Client: A proline near the start of a helix marks this site on bacterial dihydrofolate reductase, and an 80-residue minibinder is designed to lie across it.

The target sequence is: MTITLIAAVASNGVIGNNNNLPWRLPADMKYFKNNTIGKPVLMGRKTFESLSSPLKDRINVILSRTMEEAPEGCELVRSIPEALERYGDGELMVIGGAEIYEQMLNVANKLLLTEIGQAYEGDAYFPSFDSEIWSLSSRIMGEQDEKNQIPYSFCVYERALLE

The starting binder is: SLNKKVKKLAKNIDKSERIVLKILRKKGTKRARKQEVIYRASFNELRTDLKKAAEKNSLKMLLDTAKELVKVIIKFLKEQ

A model of the two together, with the target as the first chain:
Amino acid sequence: MTITLIAAVASNGVIGNNNNLPWRLPADMKYFKNNTIGKPVLMGRKTFESLSSPLKDRINVILSRTMEEAPEGCELVRSIPEALERYGDGELMVIGGAEIYEQMLNVANKLLLTEIGQAYEGDAYFPSFDSEIWSLSSRIMGEQDEKNQIPYSFCVYERALLE
Amino acid sequence: SLNKKVKKLAKNIDKSERIVLKILRKKGTKRARKQEVIYRASFNELRTDLKKAAEKNSLKMLLDTAKELVKVIIKFLKEQ
């Protein structure tokens, strides 16, 4: 069982503003797709509503106590234990929003964080996490080019019981 | 007082979690390791509910949280 949080995070912790990303970073979109394709992706209702359509080639799992039924092509769970029971045998990807990241951090084993090397104004933040619990296992600096014009690095964190 | 009851239930949640996880860790199976994660999530949800009960100063929410703790323990025992 692997529970992985995946997010792009500004240097001041921002992950969103008004349900949108404050930046445009196609290399991160590709990284996100490559790491989530073929896997269940768990998200809150607001994150789902921010998508123009369900994520292709992934099992879209929405966490909501109030939604009456799953949208077409999606799955609905009412609690984190239910999500883990149904989708926790392989790798379960957690894609937001902020409240879902905060709740799942307690049970996650792995963080895939695209760390953006500048600050942005925003209203949604990635939860703080303890560096004594979470160890940086990989950092790969992203290349800047015509389409990716901000500093960014792909970082992998693992829970401290993994060296 | 309600604050005393909140503190006592918090201790009972923590104690229950320690016992459940100790039993599952002793088994060491792939299924037991999955159950460890699921039960950690369940006990964390109870703590969230307890915090809400305390913030709203609600005895009803406190008692509902205590009932859910019992349900989590019963579910665990049935799965053993």
């Amino acid at each position: 069982m692997t529970i992985t949080l995946i997010a792009a995070v500004a240097s001041n912790g921002v992950i969103g503003n008004n349900n949108n990303l404050p930046w445009r970073l196609p290399a991160d979109m590709k990284y996100f797709k490559n790491n989530t394709i073929g896997k269940p992706v768990l998200m809150g209702r607001k994150t789902f509503e921010s998508l123009s359509s369900p994520l292709k080639d992934r099992i879209n799992v929405i966490l909501s106590r109030t939604m009456e039924e799953a949208p077409e092509g999606c799955e609905l769970v009412r609690s984190i234990p239910e999500a883990l029971e149904r989708y926790g045998d392989g790798e379960l990807m957690v894609i937001g929003g902020a409240e879902i990241y905060e709740q799942m951090l307690n049970v996650a084993n792995k963080l895939l964080l695209t760390e953006i090397g500048q600050a942005y104004e925003g209203d949604a933040y990635f939860p703080s996490f303890d560096s004594e619990i979470w160890s940086l296992s990989s950092r790969i600096m992203g290349e800047q080019d015509e389409k990716n014009q901000i500093p960014y690095s792909f970082c992998v964190y693992e829970r401290a019981l993994l060296e | 007082s309600l604050n005393k009851k909140v503190k006592k239930l918090a201790k009972n949640i923590d104690k229950s979690e320690r016992i459940v996880l100790k039993i599952l860790r002793k088994k060491g199976t792939k299924r037991a390791r999955k159950q460890e994660v699921i039960y950690r999530a369940s006990f964390n949800e109870l703590r969230t509910d307890l915090k809400k009960a305390a913030e709203k100063n609600s005895l009803k929410m406190l008692l509902d949280t205590a009932k859910e703790l019992v349900k989590v323990i019963i579910k665990f025992l049935k799965e053993q």

Consultant: All structures and binding effects here are computed predictions, not experimental findings. The binder's second helix forms the starting interface. Each round is compared with the parent sequence, meaning the best design so far.

Client: The first edit is Lys51→Arg, at a second-helix position with no steady target contact. Could it weaken the interaction?

Consultant: Unlikely; predicted binding stays similar. Arginine finds no lasting partner either, and the parent sequence stands.

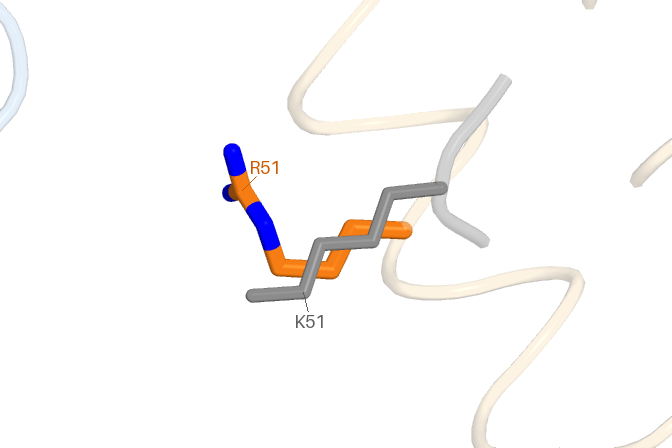
Lys51→Arg, with the old side chain gray and the new one orange; target residues, blue in close-ups, are too distant to appear. Each close-up shows one of several predicted models, with close polar atoms joined by dashes; some don't hold up in repeat predictions, and the text doesn't count them.

Client: Binder Ile38 rests against target Pro81, Leu84 and Glu85. Briefly, how does Ile38→Asn change binding?

Consultant: It sharply erodes predicted binding, leaving no reliable bound arrangement. A polar amide probably suits the greasy proline and leucine surface poorly. Isoleucine stays.

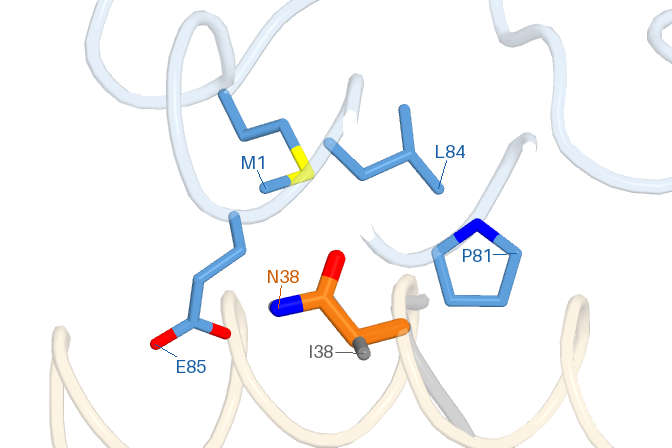
Ile38→Asn, overlaid on the earlier design's pose, beside target Met1, Pro81, Leu84 and Glu85.

Client: Does Ile38→Thr, at that same patch, weaken or strengthen the grip?

Consultant: It greatly weakens the predicted grip and is dropped. The binder cannot be placed with confidence. Threonine branches like isoleucine but is smaller and more polar, so branching alone seems insufficient.

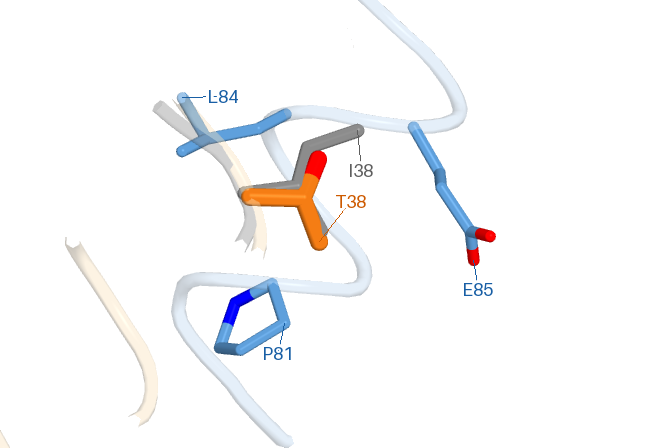
Ile38→Thr beside target Pro81, Leu84 and Glu85.

Client: Binder Arg31, on the second helix, has no stable target partner. Is binding preserved with Arg31→Val?

Consultant: Yes, essentially preserved in the prediction. Valine makes no steady contact either, suggesting this position contributes little. The edit is not kept.

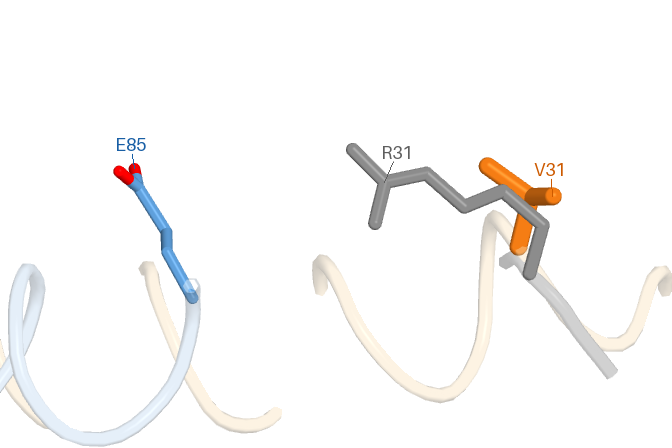
Arg31→Val near target Glu85.

Client: Next come Val37→Met, Ile38→Phe and Asn44→Glu together. Val37 touches target Met1, Ile38 covers the proline patch, and Asn44 grazes target Asn106 and Val107. Which way does binding move?

Consultant: Steeply downward in the prediction, with no dependable pose, so all are discarded. Phenylalanine may be too bulky for the patch, but the edits cannot be judged separately.

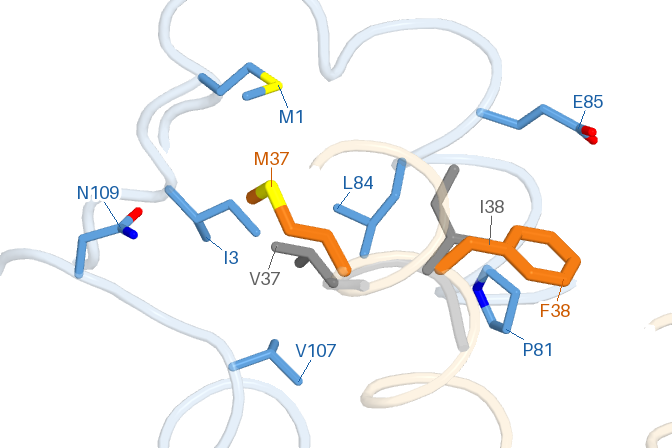
Val37→Met and Ile38→Phe near target Met1, Pro81, Leu84, Glu85 and Val107.

Client: Could Ile38→Leu, facing target Pro81, Leu84 and Glu85, weaken the interaction?

Consultant: Yes, it is predicted to weaken it severely, and no convincing complex emerges. Leucine matches isoleucine in size and greasiness, so this position apparently needs a particular shape as well. Isoleucine remains.

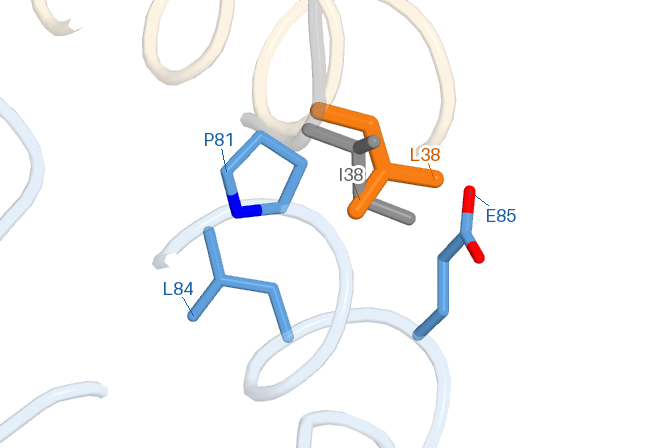
Ile38→Leu beside target Pro81, Leu84 and Glu85.

Client: Binder Glu45 hydrogen-bonds to the backbone of target Ile80 and leans on Pro81. What does Glu45→Gln do?

Consultant: It leaves predicted binding about as is. Glutamine only brushes target Arg65 and Gln103, so the glutamate's contacts seem dispensable here. The parent sequence is unchanged.

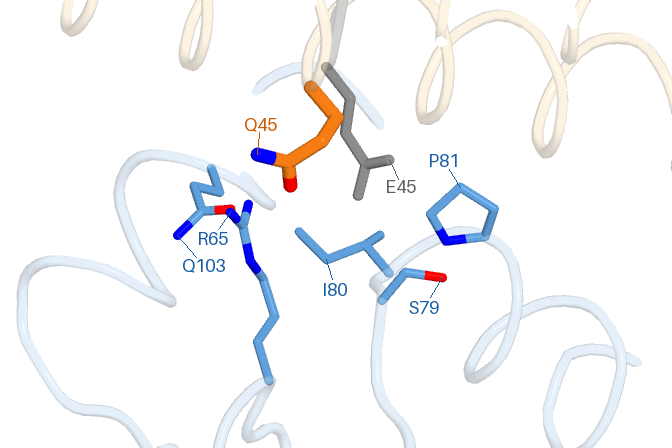
Glu45→Gln among target Arg65, Ser79, Ile80, Pro81 and Gln103.

Client: Binder Lys34 touches target Met1, hydrogen-bonds to Glu85's backbone and pairs with Asp89. Binder Arg40 bonds to target Asn106's backbone and touches Val107, both of which binder Asn44 grazes. Do Lys34→Met, Arg40→Pro and Asn44→His weaken or strengthen the grip?

Consultant: They weaken the predicted grip drastically, leaving no trustworthy pose, and are dropped. Proline may disrupt the helix, and methionine cannot form a salt bridge, but neither cause is isolated.

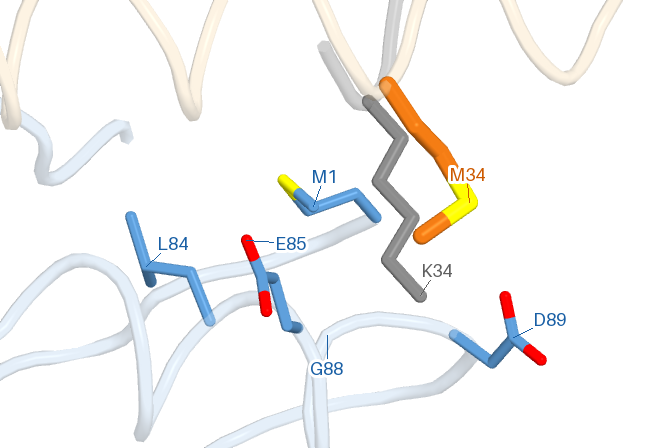
Lys34→Met near target Met1, Leu84, Glu85 and Asp89.

Client: Binder Thr48, farther along the second helix, has no steady contact. Is binding preserved with Thr48→His?

Consultant: Preserved and improved, by prediction. Histidine hydrogen-bonds to target Glu99 and lies against it and Gln103, while binder Lys52 gains a salt bridge to that glutamate. Binder Arg40 loses its backbone bond to the target. The larger ring probably spans a gap that threonine cannot. This becomes the parent sequence.

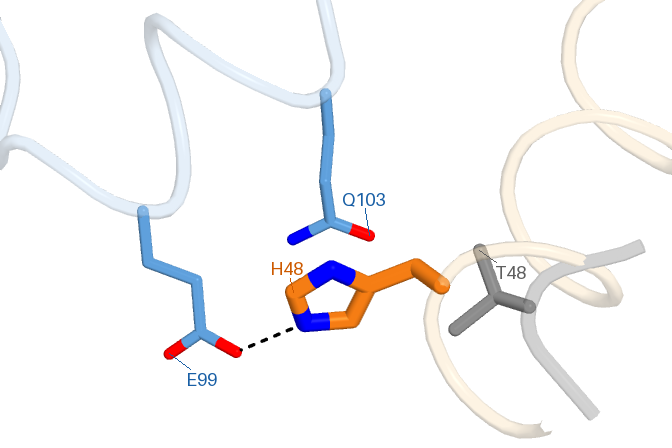
Thr48→His beside target Glu99 and Gln103.

Client: Binder Arg40 now only skims target Asn106, Val107 and Leu162. In which direction does Arg40→Leu move binding?

Consultant: Upward: predicted binding improves, and the edit is kept. Leucine settles against target Asn106 and Val107, where a compact nonpolar side chain plausibly fits better than a long charged one. Binder Glu45 gains contact with target Ser79, though binder His48 loses its hydrogen bond.

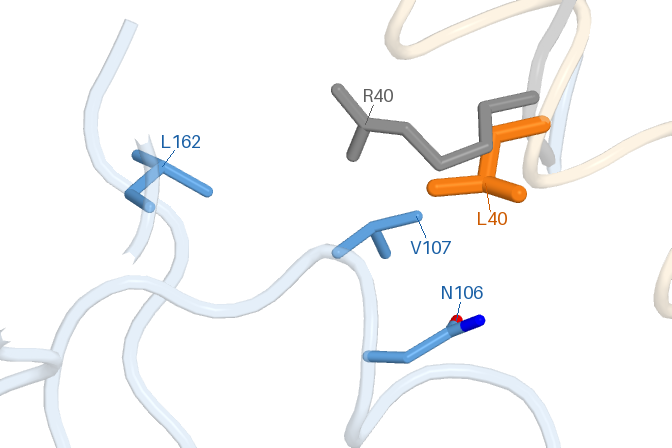
Arg40→Leu beside target Asn106, Val107 and Leu162.

Client: Binder Ala54, on the second helix, makes no lasting target contact. Could Ala54→Gly weaken the interaction?

Consultant: Unlikely; it is expected to stay similar. Glycine makes no steady contact either, and its flexibility appears tolerated here. The parent sequence keeps alanine.

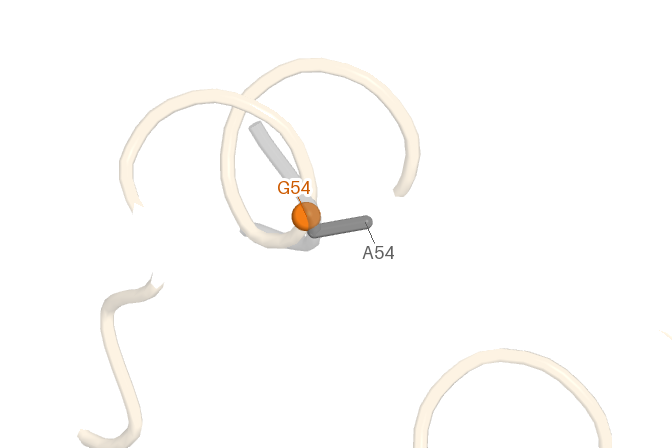
Ala54→Gly, with no target residue close enough to draw.

Client: Binder Leu21 and Lys22, on the first helix, lack steady contacts, while Val37 touches target Met1 and Val107. How do Leu21→Arg, Lys22→Arg and Val37→Ile change binding?

Consultant: They boost predicted binding, and all carry forward. Ile37 keeps both contacts and adds target Leu162, Arg21 grazes target Leu162 and Glu163, and Arg22 stays unengaged. Binder Ile38, Ala41 and Glu45 gain packing against target Leu84, Ile80 and Pro81, respectively. Isoleucine's extra carbon may help seat the helix, but the credit belongs to the set.

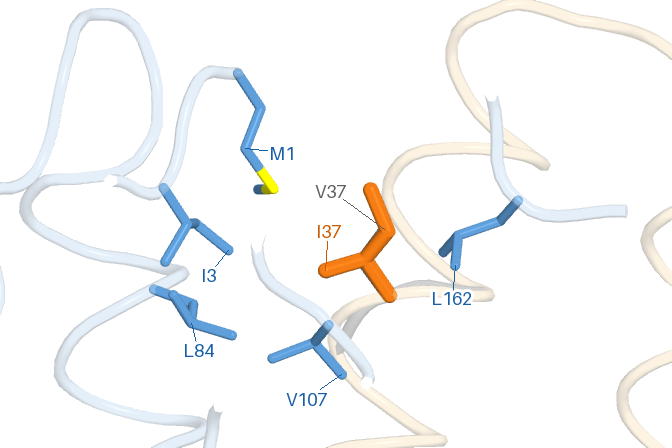
Val37→Ile among target Met1, Ile3, Leu84, Val107 and Leu162.

Client: Binder His48 lies against target Glu99 and Gln103. Does reverting it, His48→Thr, weaken or strengthen the grip?

Consultant: It weakens the modelled grip greatly. Threonine scarcely reaches target Gln103, and binder Asn44 loses hydrogen bonds to target Gln103 and Asn106. Histidine seems to brace this end of the interface, and it stays.

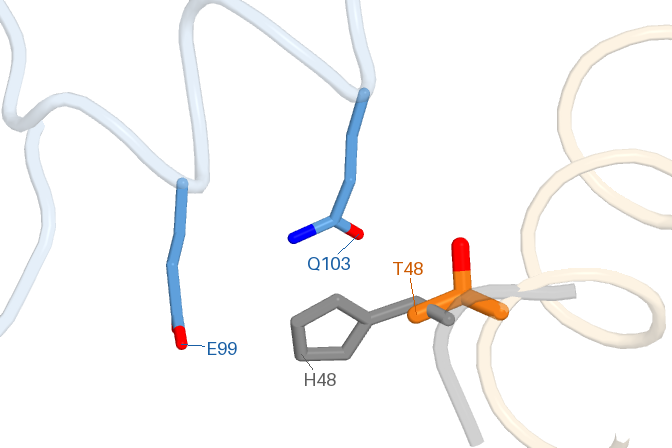
His48→Thr beside target Glu99 and Gln103.

Client: Binder Glu79, on the third helix, has no regular target partner. Is binding preserved with Glu79→Asp?

Consultant: Yes, predicted binding is essentially preserved. Aspartate also finds no partner, so shortening this acid probably matters little. It is not adopted.

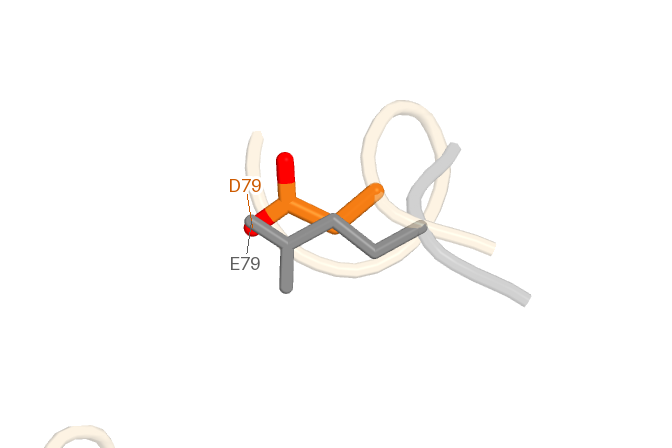
Glu79→Asp, with no target residue near enough to show.

Client: Binder Lys51 now forms a salt bridge with target Glu102. Which way does Lys51→Arg move binding this time?

Consultant: No real change is predicted. Arginine makes the same bridge, so either positive side chain seems adequate. The parent sequence stands.

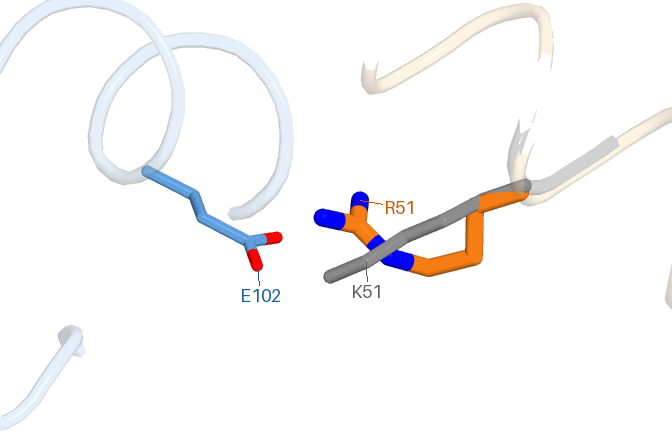
Lys51→Arg beside target Glu102.

Client: Binder Asn44 hydrogen-bonds to target Asn106 and the backbone of Gln103. Binder Lys51 pairs with target Glu102, and Leu77 on the binder's third helix has no steady contact. Could Asn44→Ala, Lys51→Arg and Leu77→Lys weaken the interaction?

Consultant: Unlikely; they are predicted to strengthen it, and all are kept. Ala44 nestles against target Gln103, Arg51 retains the bridge, and Lys77 stays unengaged, while binder Leu40 and Glu45 lose some packing. Small, helix-favoring alanine may allow a closer fit. Lys51→Arg alone is neutral, which points toward the other edits without separating them.

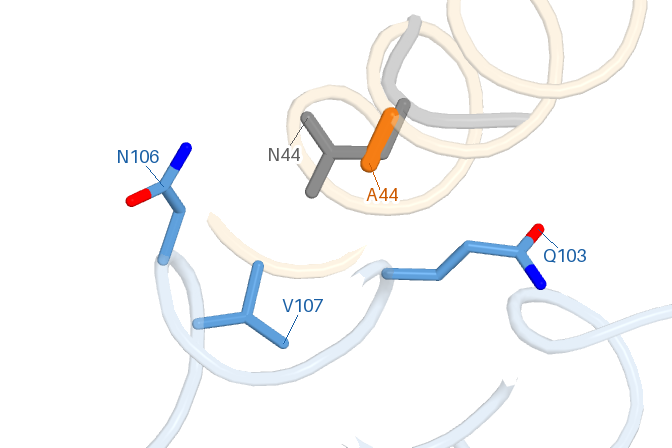
Asn44→Ala beside target Gln103, Asn106 and Val107.

Client: Binder Asn12 and Glu17 on the first helix, and Val70 on the third, all lack steady target contacts. What do Asn12→Ile, Glu17→Met and Val70→Gly do?

Consultant: They erode predicted binding and are discarded. None of the new residues engages the target, though binder Ala41 loses contact with target Ile80. Direct contacts explain little here; glycine might loosen the binder's fold.

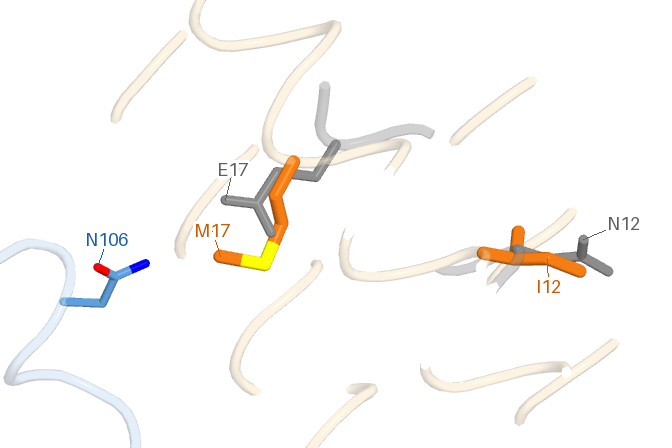
Glu17→Met and Asn12→Ile, with target Asn106.

Client: Binder Ala41 sits against target Ile80 and Pro81. Does Ala41→Leu weaken or strengthen the grip?

Consultant: It weakens the predicted grip severely, with no credible bound arrangement. The helix probably lies too close to the target to admit leucine, so alanine stays.

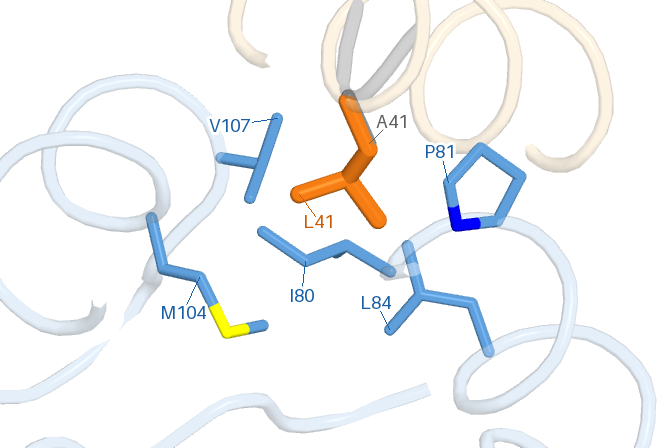
Ala41→Leu, overlaid on the earlier design's pose, among target Ile80, Pro81, Leu84, Met104 and Val107.

Client: Which design is best overall?

Consultant: The one carrying Leu21→Arg, Lys22→Arg, Val37→Ile, Arg40→Leu, Asn44→Ala, Thr48→His, Lys51→Arg and Leu77→Lys. Its predicted binding is far better than the starting design's, and its interface is modelled with confidence.

Its sequence is: SLNKKVKKLAKNIDKSERIVRRILRKKGTKRARKQEIIYLASFAELRHDLRKAAEKNSLKMLLDTAKELVKVIIKFKKEQ

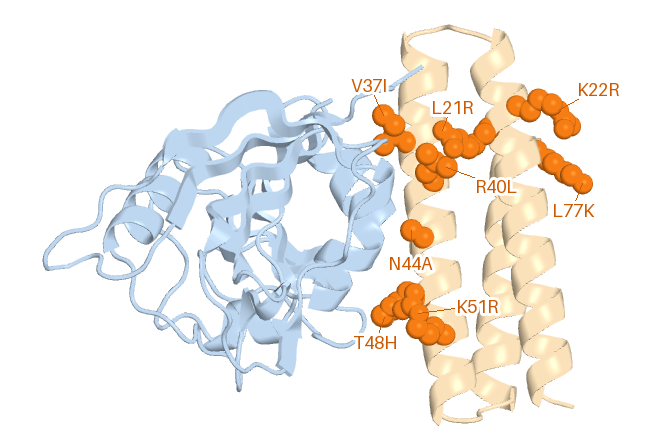
The final complex, with the target pale blue, the binder pale orange and side chains that differ from the start as orange spheres.

Client: What does this target want from a binder?

Consultant: The predictions favor one helix with a closely fitted nonpolar center. Binder Ile38 covers target Pro81, Leu84 and Glu85, and a small Ala41 fits against target Ile80 and Pro81. Leucine is favored over arginine at binder position 40, and histidine over threonine at 48, where it reaches target Glu99 and Gln103. Binder Ile37 and Ala44 fit well too, though their support comes only from combined edits.

Around that center, the modelled charges are complementary: binder Lys34, Asp49, Arg51 and Lys52 pair with target Asp89, Arg65, Glu102 and Glu99, respectively. Binder Arg33 and Glu45 hydrogen-bond to the target backbone at Leu162 and Ile80, although glutamine does about as well at 45 in the starting design.

The predictions argue against replacing binder Ile38, even with leucine, putting bulk at 41, or shrinking His48 to threonine. More tentatively, they discourage proline within the binding helix and glycine at binder position 70.